Engineer: The surface this antibody Fv covers is a mostly helical patch with an adjoining loop, rich in arginine and bearing a tryptophan. It belongs to the FAD assembly factor SdhE from Neisseriales.

Target: MTSYDPIELKRIRWRSRRGLLELDLVLEKFFAGPFDQLAPAEIEAYRRVLDLPDTDFLDIVNGKADLEDPEEMAIIAILRSL

Starting design: VH: QVQLQESGPGLVKPSETLSLTCTVSGFSITEGGKHWVRQAPGKGLEWLGVIHHSGATEYNTPFTSRLTISVDTSKNQFSLKLSSVTAADTAVYYCARNLHFYLDHWGQGTLVTVSS VL: EIVLTQSPDFQSVTPKEKVTITCRASQSVSSYLHWYQQKPDQSPKLLIKHASTLQSGIPSRFSGSGSGTDFTLTINSLEAEDAATYYCQQDLGPEVTFGQGTKLEIK

Predicted structure:
């Protein structure tokens, strides 16, 4: 299984600081443990989720809408549990 | 209104530690990124590092062994310590912040001279 | 490290003329490229964020364009108060870098 690029991992952490307190609190919990358990394909799905606008991302984490991609929704399921 | 203000000694001796404080108002110190940027006389802007709202820090690579950025939430302040300074560290030091990337507010800057 | 290279380093310009400053990144920064103005003895001021979005309170004669590696700051009708040094800055992460600066002077 191919390891994930260390530079991209640092970019993912950088970009996960969104400036919305509610969302950032969930993402802090995510990086406190769950993120480290992701396989490379799951990390890549999370990277794509980071392309969402901040308010859409928060709405989806709060269950107001779903994404169509099953891999991305698996990440959302983890975020919703935190 | 968002404001940032640098403070600290204007003169530091070689080999000692440069220590600066940025006092903020008009936003919570626990939000966004708190940055230090410097500018040597007649030169360009050089990013030193950031402390994020989470407490995580990122330092510009040449400074990783000498630089510490910290926050004091009770005083609404964040600080810079740069150890083992030389004349090359003479610069105007700015504090700045971001919420959504980009540095939208800057302090007025403070000149620090490293001289015997 | 992402290196930002600005061009030109220096330009002497006449009021009312169009001025173009470029910034080239050593690798793609997407749209995470911002422009700052620094007048003599002042702190930098944000002009353009995310390549092309004008910051509140900045005159409409300023505009930005580009994405990826090639970016442009344009001043459509230069005014005397625009004499300053201009910096591009990227924050794609994990580090922030600035371009070396472009100094504009009035003829």
């Amino acid at each position: 299984m191919t390891s994930y690029d260390p530079i991209e991992l640092k970019r993912i952490r950088w970009r996960s600081r969104r400036g919305l307190l509610e969302l950032d609190l969930v993402l802090e919990k995510f990086f406190a443990g769950p993120f480290d358990q992701l396989a490379p394909a799951e990390i890549e799905a999370y990277r794509r989720v980071l392309d969402l606008p901040d308010t859409d991302f928060l709405d989806i984490v709060n269950g107001k809408a779903d994404l169509e991609d099953p891999e991305e929704m698996a990440i959302i399921a983890i975020l919703r549990s935190l | 209104q968002v404001q940032l203000q640098e403070s600290g000694p204007g003169l530091v001796k070689p080999s000692e530690t440069l220590s600066l404080t940025c006092t903020v108002s008009g936003f919570s110190i626990t939000e966004g990124g708190k940055h230090w940027v410097r500018q040597a006389p007649g030169k360009g802007l050089e990013w030193l590092g950031v402390i994020h709202h989470s407490g995580a820090t990122e330092y510009n690579t040449p400074f990783t062994s000498r630089l510490t950025i910290s926050v004091d939430t009770s005083k609404n302040q964040f600080s810079l310590k740069l150890s083992s300074v030389t004349a090359a560290d003479t610069a105007v030091y700015y504090c700045a912040r971001n919420l959504h990337f980009y540095l939208d507010h800057w302090g007025q800057g403070t000149l620090v001279t490293v001289s015997s | 490290e992402i290196v930002l290279t600005q061009s030109p380093d220096f330009q002497s310009v006449t009021p009312k003329e169009k001025v173009t400053i470029t910034c080239r990144a050593s690798q793609s920064v997407s749209s995470y490229l911002h422009w700052y103005q620094q007048k003599p003895d002042q702190s930098p001021k944000l002009l353009i964020k995310h390549a092309s979005t004008l910051q509140s309170g900045i005159p409409s004669r300023f505009s930005g364009s580009g994405s990826g590696t090639d970016f442009t700051l344009t001043i459509n009708s230069l005014e005397a108060e625009d004499a300053a040094t201009y910096y591009c800055q990227q924050d794609l992460g994990p580090e922030v870098t600035f371009g070396q600066g472009t100094k504009l002077e009035i003829k």

Analyst: All structures and binding effects here are predictions, not measurements. Numbering runs sequentially along each chain. Binder residues are marked heavy or light, and unmarked ones are the target's.

Engineer: Light D91, in CDR-L3, hydrogen-bonds to W14 through its backbone. What does light D91V do?

Analyst: Computed binding goes down, and the variant has no reliable pose. Valine keeps the backbone atoms, so the cost may lie in loop shape or in losing a negative charge near a basic surface.

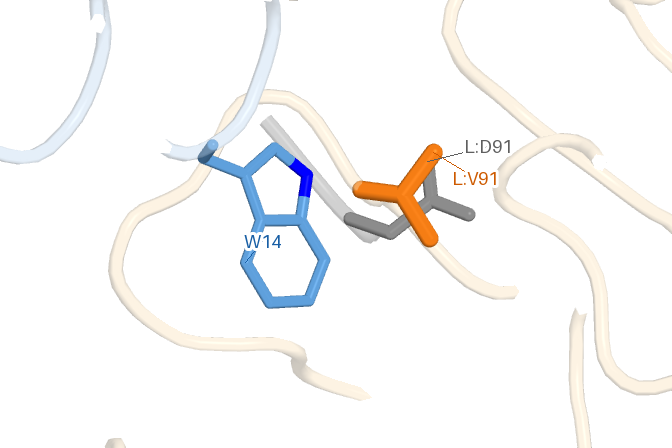
Light D91V beside target W14, with the old side chain gray, the new one orange and the target's residues blue. Dashes in these pictures mark polar contacts in a single prediction; the discussion ignores those that don't recur across predictions.

Engineer: Light P94, in the same loop, rests against K10. How about light P94M?

Analyst: Predicted affinity falls. The new contacts are uncertain, but flexible methionine may loosen a turn that proline holds in shape.

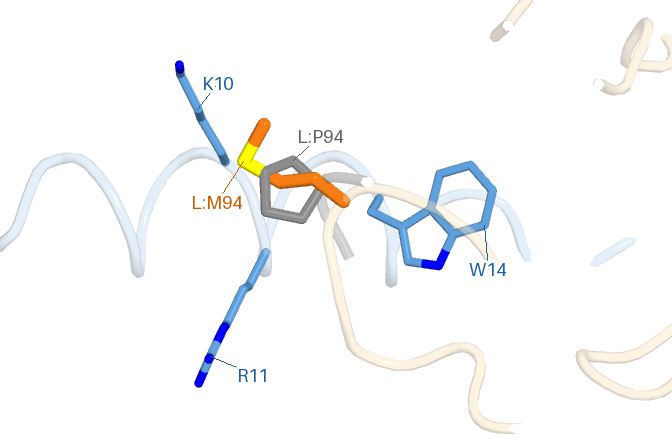
Light P94M with target K10, R11 and W14.

Engineer: Heavy H100, in CDR-H3, touches G19 and hydrogen-bonds to the R18 backbone. What happens with heavy H100W?

Analyst: The edit is computed to be unfavorable, with no dependable placement of the binder. Tryptophan may be too bulky so close to the target's loop.

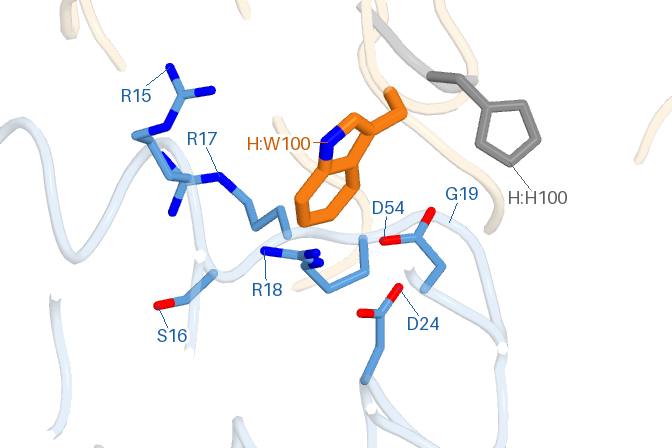
Heavy H100W, laid onto the earlier design's pose, near target R17, R18, G19 and D54.

Engineer: Light V96, in CDR-L3, lies against W14. And light V96Y?

Analyst: Computed binding is about unchanged, so valine stays. The pose is too uncertain to say whether the two rings meet.

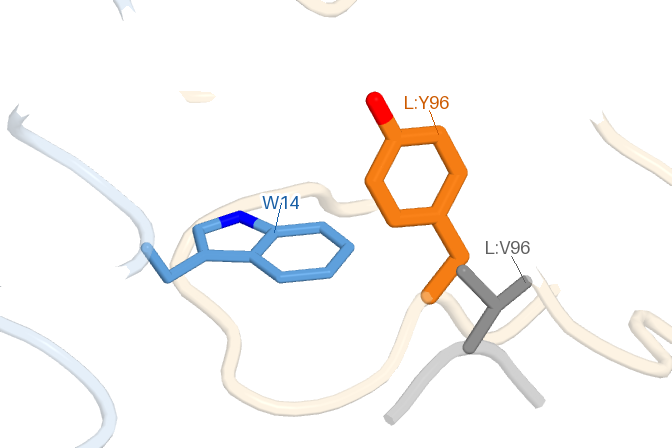
Light V96Y beside target W14.

Engineer: What about light P94D, at the proline touching K10?

Analyst: The modelled interaction gets weaker. No trustworthy pose shows aspartate pairing with the lysine, and losing proline's rigidity may again be the cost.

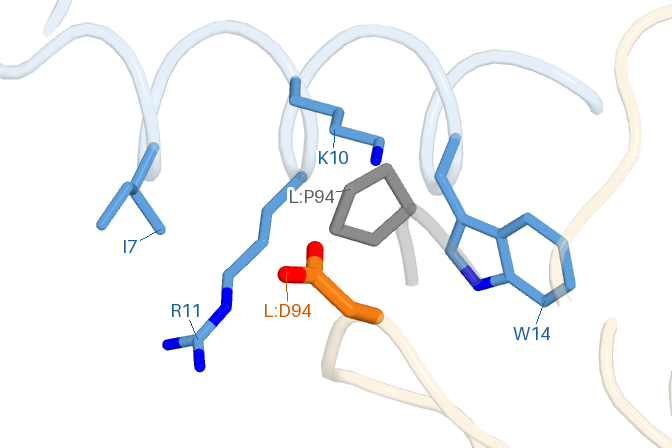
Light P94D with target I7, K10, R11 and W14.

Engineer: Heavy E31, in CDR-H1, has no steady target contact. Does heavy E31D matter?

Analyst: Predicted affinity falls, and the pose is unresolved. The edit keeps the charge and shortens the side chain, but the contacts don't explain the loss.

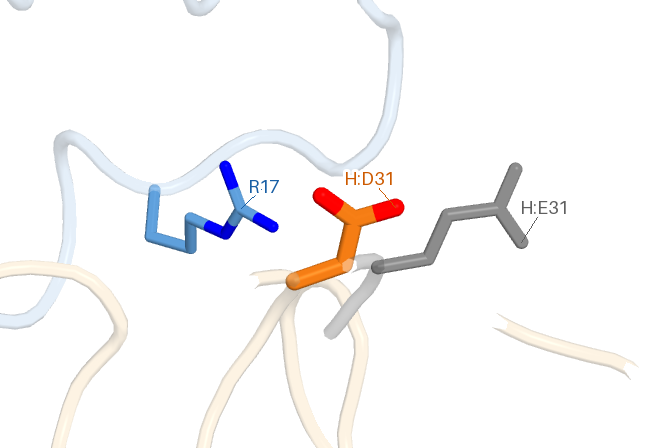
Heavy E31D near target R17.

Engineer: Light E95, in CDR-L3, also lacks a steady partner. How does light E95P fare?

Analyst: Predicted affinity holds about level, and the edit isn't kept. Proline finds no partner either. Heavy H100 gains contact with D54 and light P94 with W14, perhaps offset by light G93 losing its backbone hydrogen bond to R11.

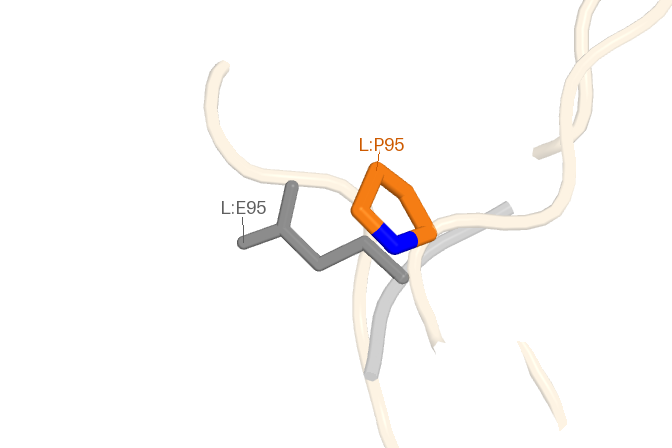
Light E95P, with no target residue close enough to draw.

Engineer: Nearby, light L92 leans on R11. What comes of light L92D?

Analyst: Computed binding goes down. The variant can't be placed with confidence, but leucine may cover arginine's hydrocarbon stem in a way that a short acid cannot.

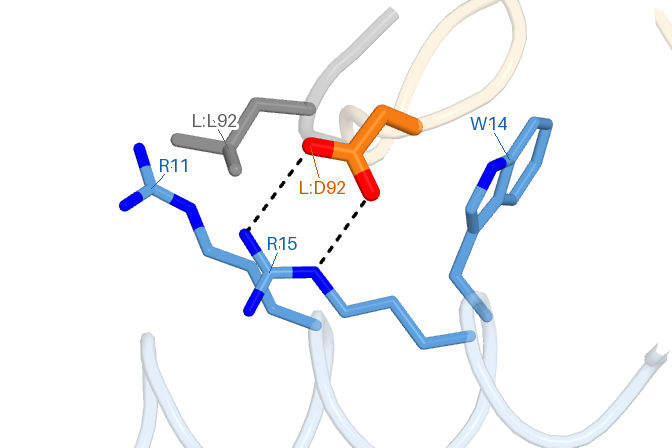
Light L92D with target R11, W14 and R15.

Engineer: Heavy H52, in CDR-H2, contacts W14 and R17 and hydrogen-bonds to the latter. What about heavy H52I?

Analyst: The modelled interaction is about as strong, so histidine stays. Isoleucine keeps only the packing against R17, suggesting that the hydrogen bond is dispensable.

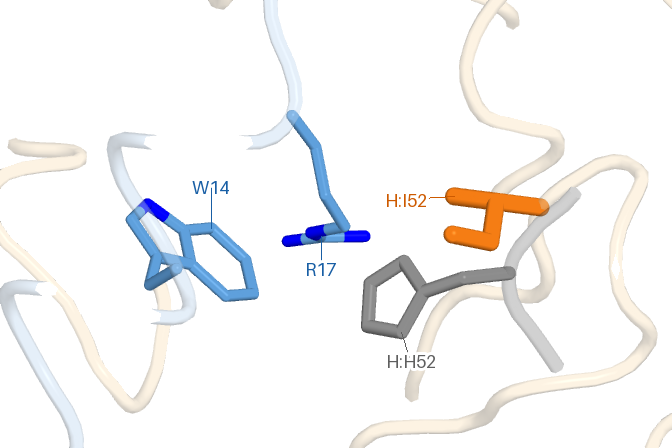
Heavy H52I beside target W14 and R17.

Engineer: And light L92Y, replacing the leucine against R11?

Analyst: That is computed to be unfavorable. No clear pose emerges, though tyrosine may be too large for the spot.

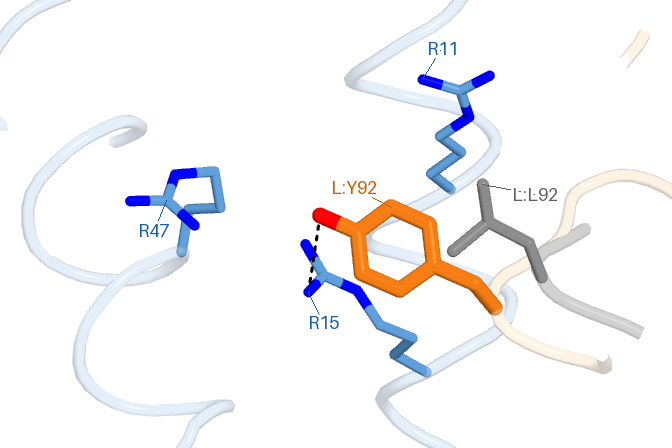
Light L92Y with target R11, R15 and R47.

Engineer: Back at the histidine touching W14 and R17, what does heavy H52Y do?

Analyst: Predicted affinity rises, and this becomes the working design. Tyrosine lies against R17 without the hydrogen bond or W14 contact. Heavy W47 now meets W14, heavy F101 meets R18, and the light D91 backbone bonds to R15. Heavy H53 loses its hydrogen bond to E28, and heavy H100 leaves G19. A broad ring may suit arginine's flat, charged end better than histidine or isoleucine does.

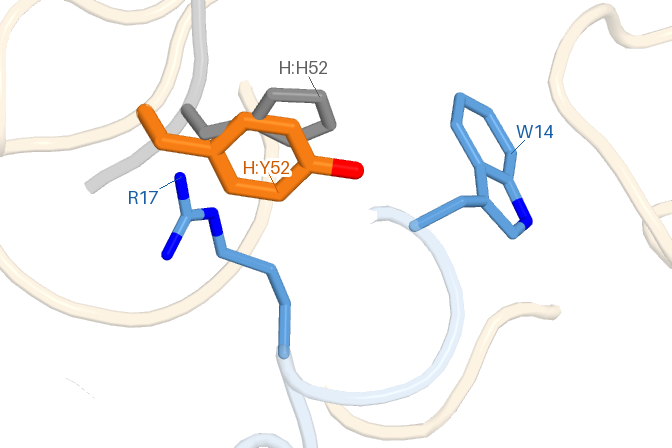
Heavy H52Y beside target W14 and R17.

Engineer: On that design, light L92 still touches R11. How about light L92H?

Analyst: Computed binding hardly moves, so leucine stays. Histidine both packs against R11 and hydrogen-bonds to it, and light P94 reaches R11 too. The bond may only repay the cost of taking polar groups out of water.

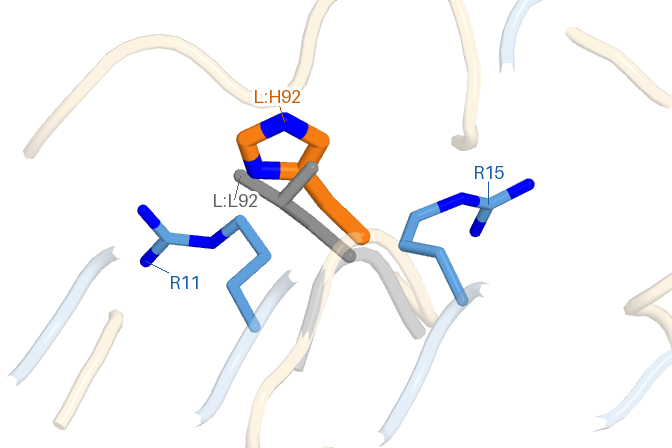
Light L92H with target R11 and R15.

Engineer: Light V96 still contacts W14. What does light V96Y do alongside heavy Y52?

Analyst: Here the modelled interaction gets stronger, and the edit joins the working design. Tyrosine sits against W14, while heavy V50 loses its contact there. Ring-to-ring packing is a plausible reason. Since the same edit is neutral with heavy H52, the benefit seems to depend on how heavy Y52 seats the interface.

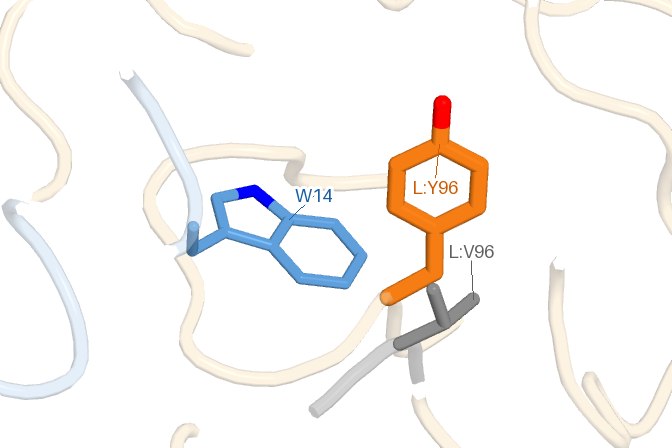
Light V96Y beside target W14.

Engineer: What about light P94L, where proline rests on K10?

Analyst: Predicted affinity falls sharply, leaving no credible pose. With methionine and aspartate also losing, proline's backbone constraint probably matters, although the contacts don't explain the size of this drop.

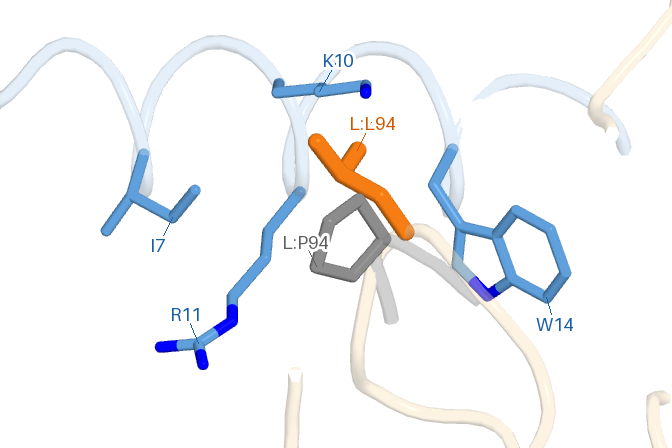
Light P94L, laid onto the earlier design's pose, with target I7, K10, R11 and W14.

Engineer: Heavy E31 now just grazes G19. How does heavy E31Q fare?

Analyst: Computed binding goes down. Glutamine brushes G19 too, so contacts offer no explanation. Given the aspartate result, both charge and reach may count.

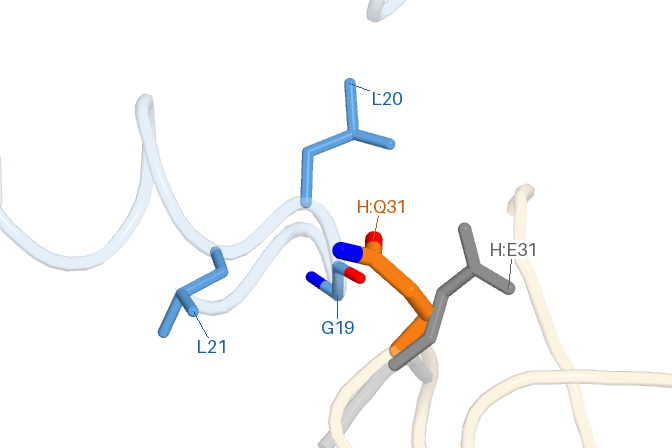
Heavy E31Q near target G19, L20 and L21.

Engineer: Heavy G33, also in CDR-H1, makes no lasting contact. What happens with heavy G33N?

Analyst: Computed binding goes up, and the working design takes the edit. Asparagine hydrogen-bonds to the R17 backbone, likely anchoring the target's loop with a side chain that glycine lacks. Heavy H53 packs against E28 and regains that hydrogen bond, while heavy Y52 loses contact with G19 and heavy A56 with R17.

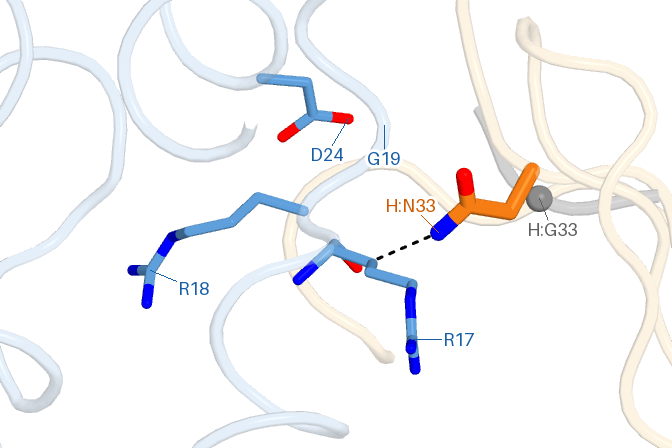
Heavy G33N with target R17, R18, G19 and D24.

Engineer: Heavy H100 now touches D54 and hydrogen-bonds to it. And heavy H100A?

Analyst: Predicted affinity is much the same, and histidine stays. Alanine only skims R18 and D54, so the D54 bond probably contributes little.

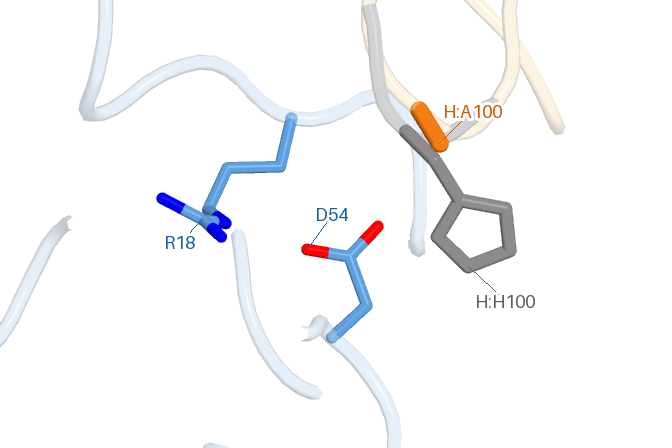
Heavy H100A near target R18 and D54.

Engineer: Which design comes out best overall?

Analyst: The one carrying heavy G33N/H52Y and light V96Y. Its predicted binding is far stronger than the starting design's, and its interface is modelled with confidence.

Final design: VH: QVQLQESGPGLVKPSETLSLTCTVSGFSITEGNKHWVRQAPGKGLEWLGVIYHSGATEYNTPFTSRLTISVDTSKNQFSLKLSSVTAADTAVYYCARNLHFYLDHWGQGTLVTVSS VL: EIVLTQSPDFQSVTPKEKVTITCRASQSVSSYLHWYQQKPDQSPKLLIKHASTLQSGIPSRFSGSGSGTDFTLTINSLEAEDAATYYCQQDLGPEYTFGQGTKLEIK

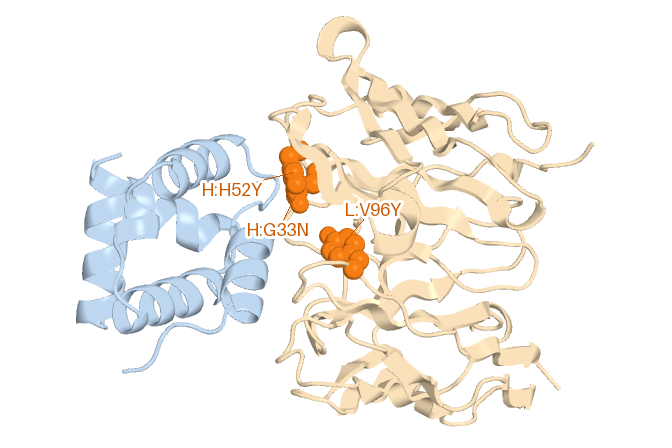
The final complex, with the target pale blue, the binder pale orange and side chains that differ from the start as orange spheres.

Engineer: So what does this target want from a binder?

Analyst: The predictions favor aromatic rings against its tryptophan and arginines: heavy Y52 on R17 and, in its company, light Y96 on W14. Framework residue heavy W47 also meets W14, and heavy F101 covers R15 and R18.

They also favor polar side chains that reach the target's backbone, as heavy N33 does at R17 and heavy E31 at L21. Acids complement the basic surface in the final model, with light D91 forming a salt bridge to R15 and heavy E58 to R17. CDR-L3 does best with proline at light 94, against I7 and K10, and a medium-sized leucine or histidine at light 92, against R11.

The predictions argue against replacing light P94, removing the acid at light D91, shortening or neutralizing heavy E31, and putting aspartate or tyrosine at light 92. Heavy 100 tolerates alanine in the final design, whereas tryptophan there is disfavored in the starting one.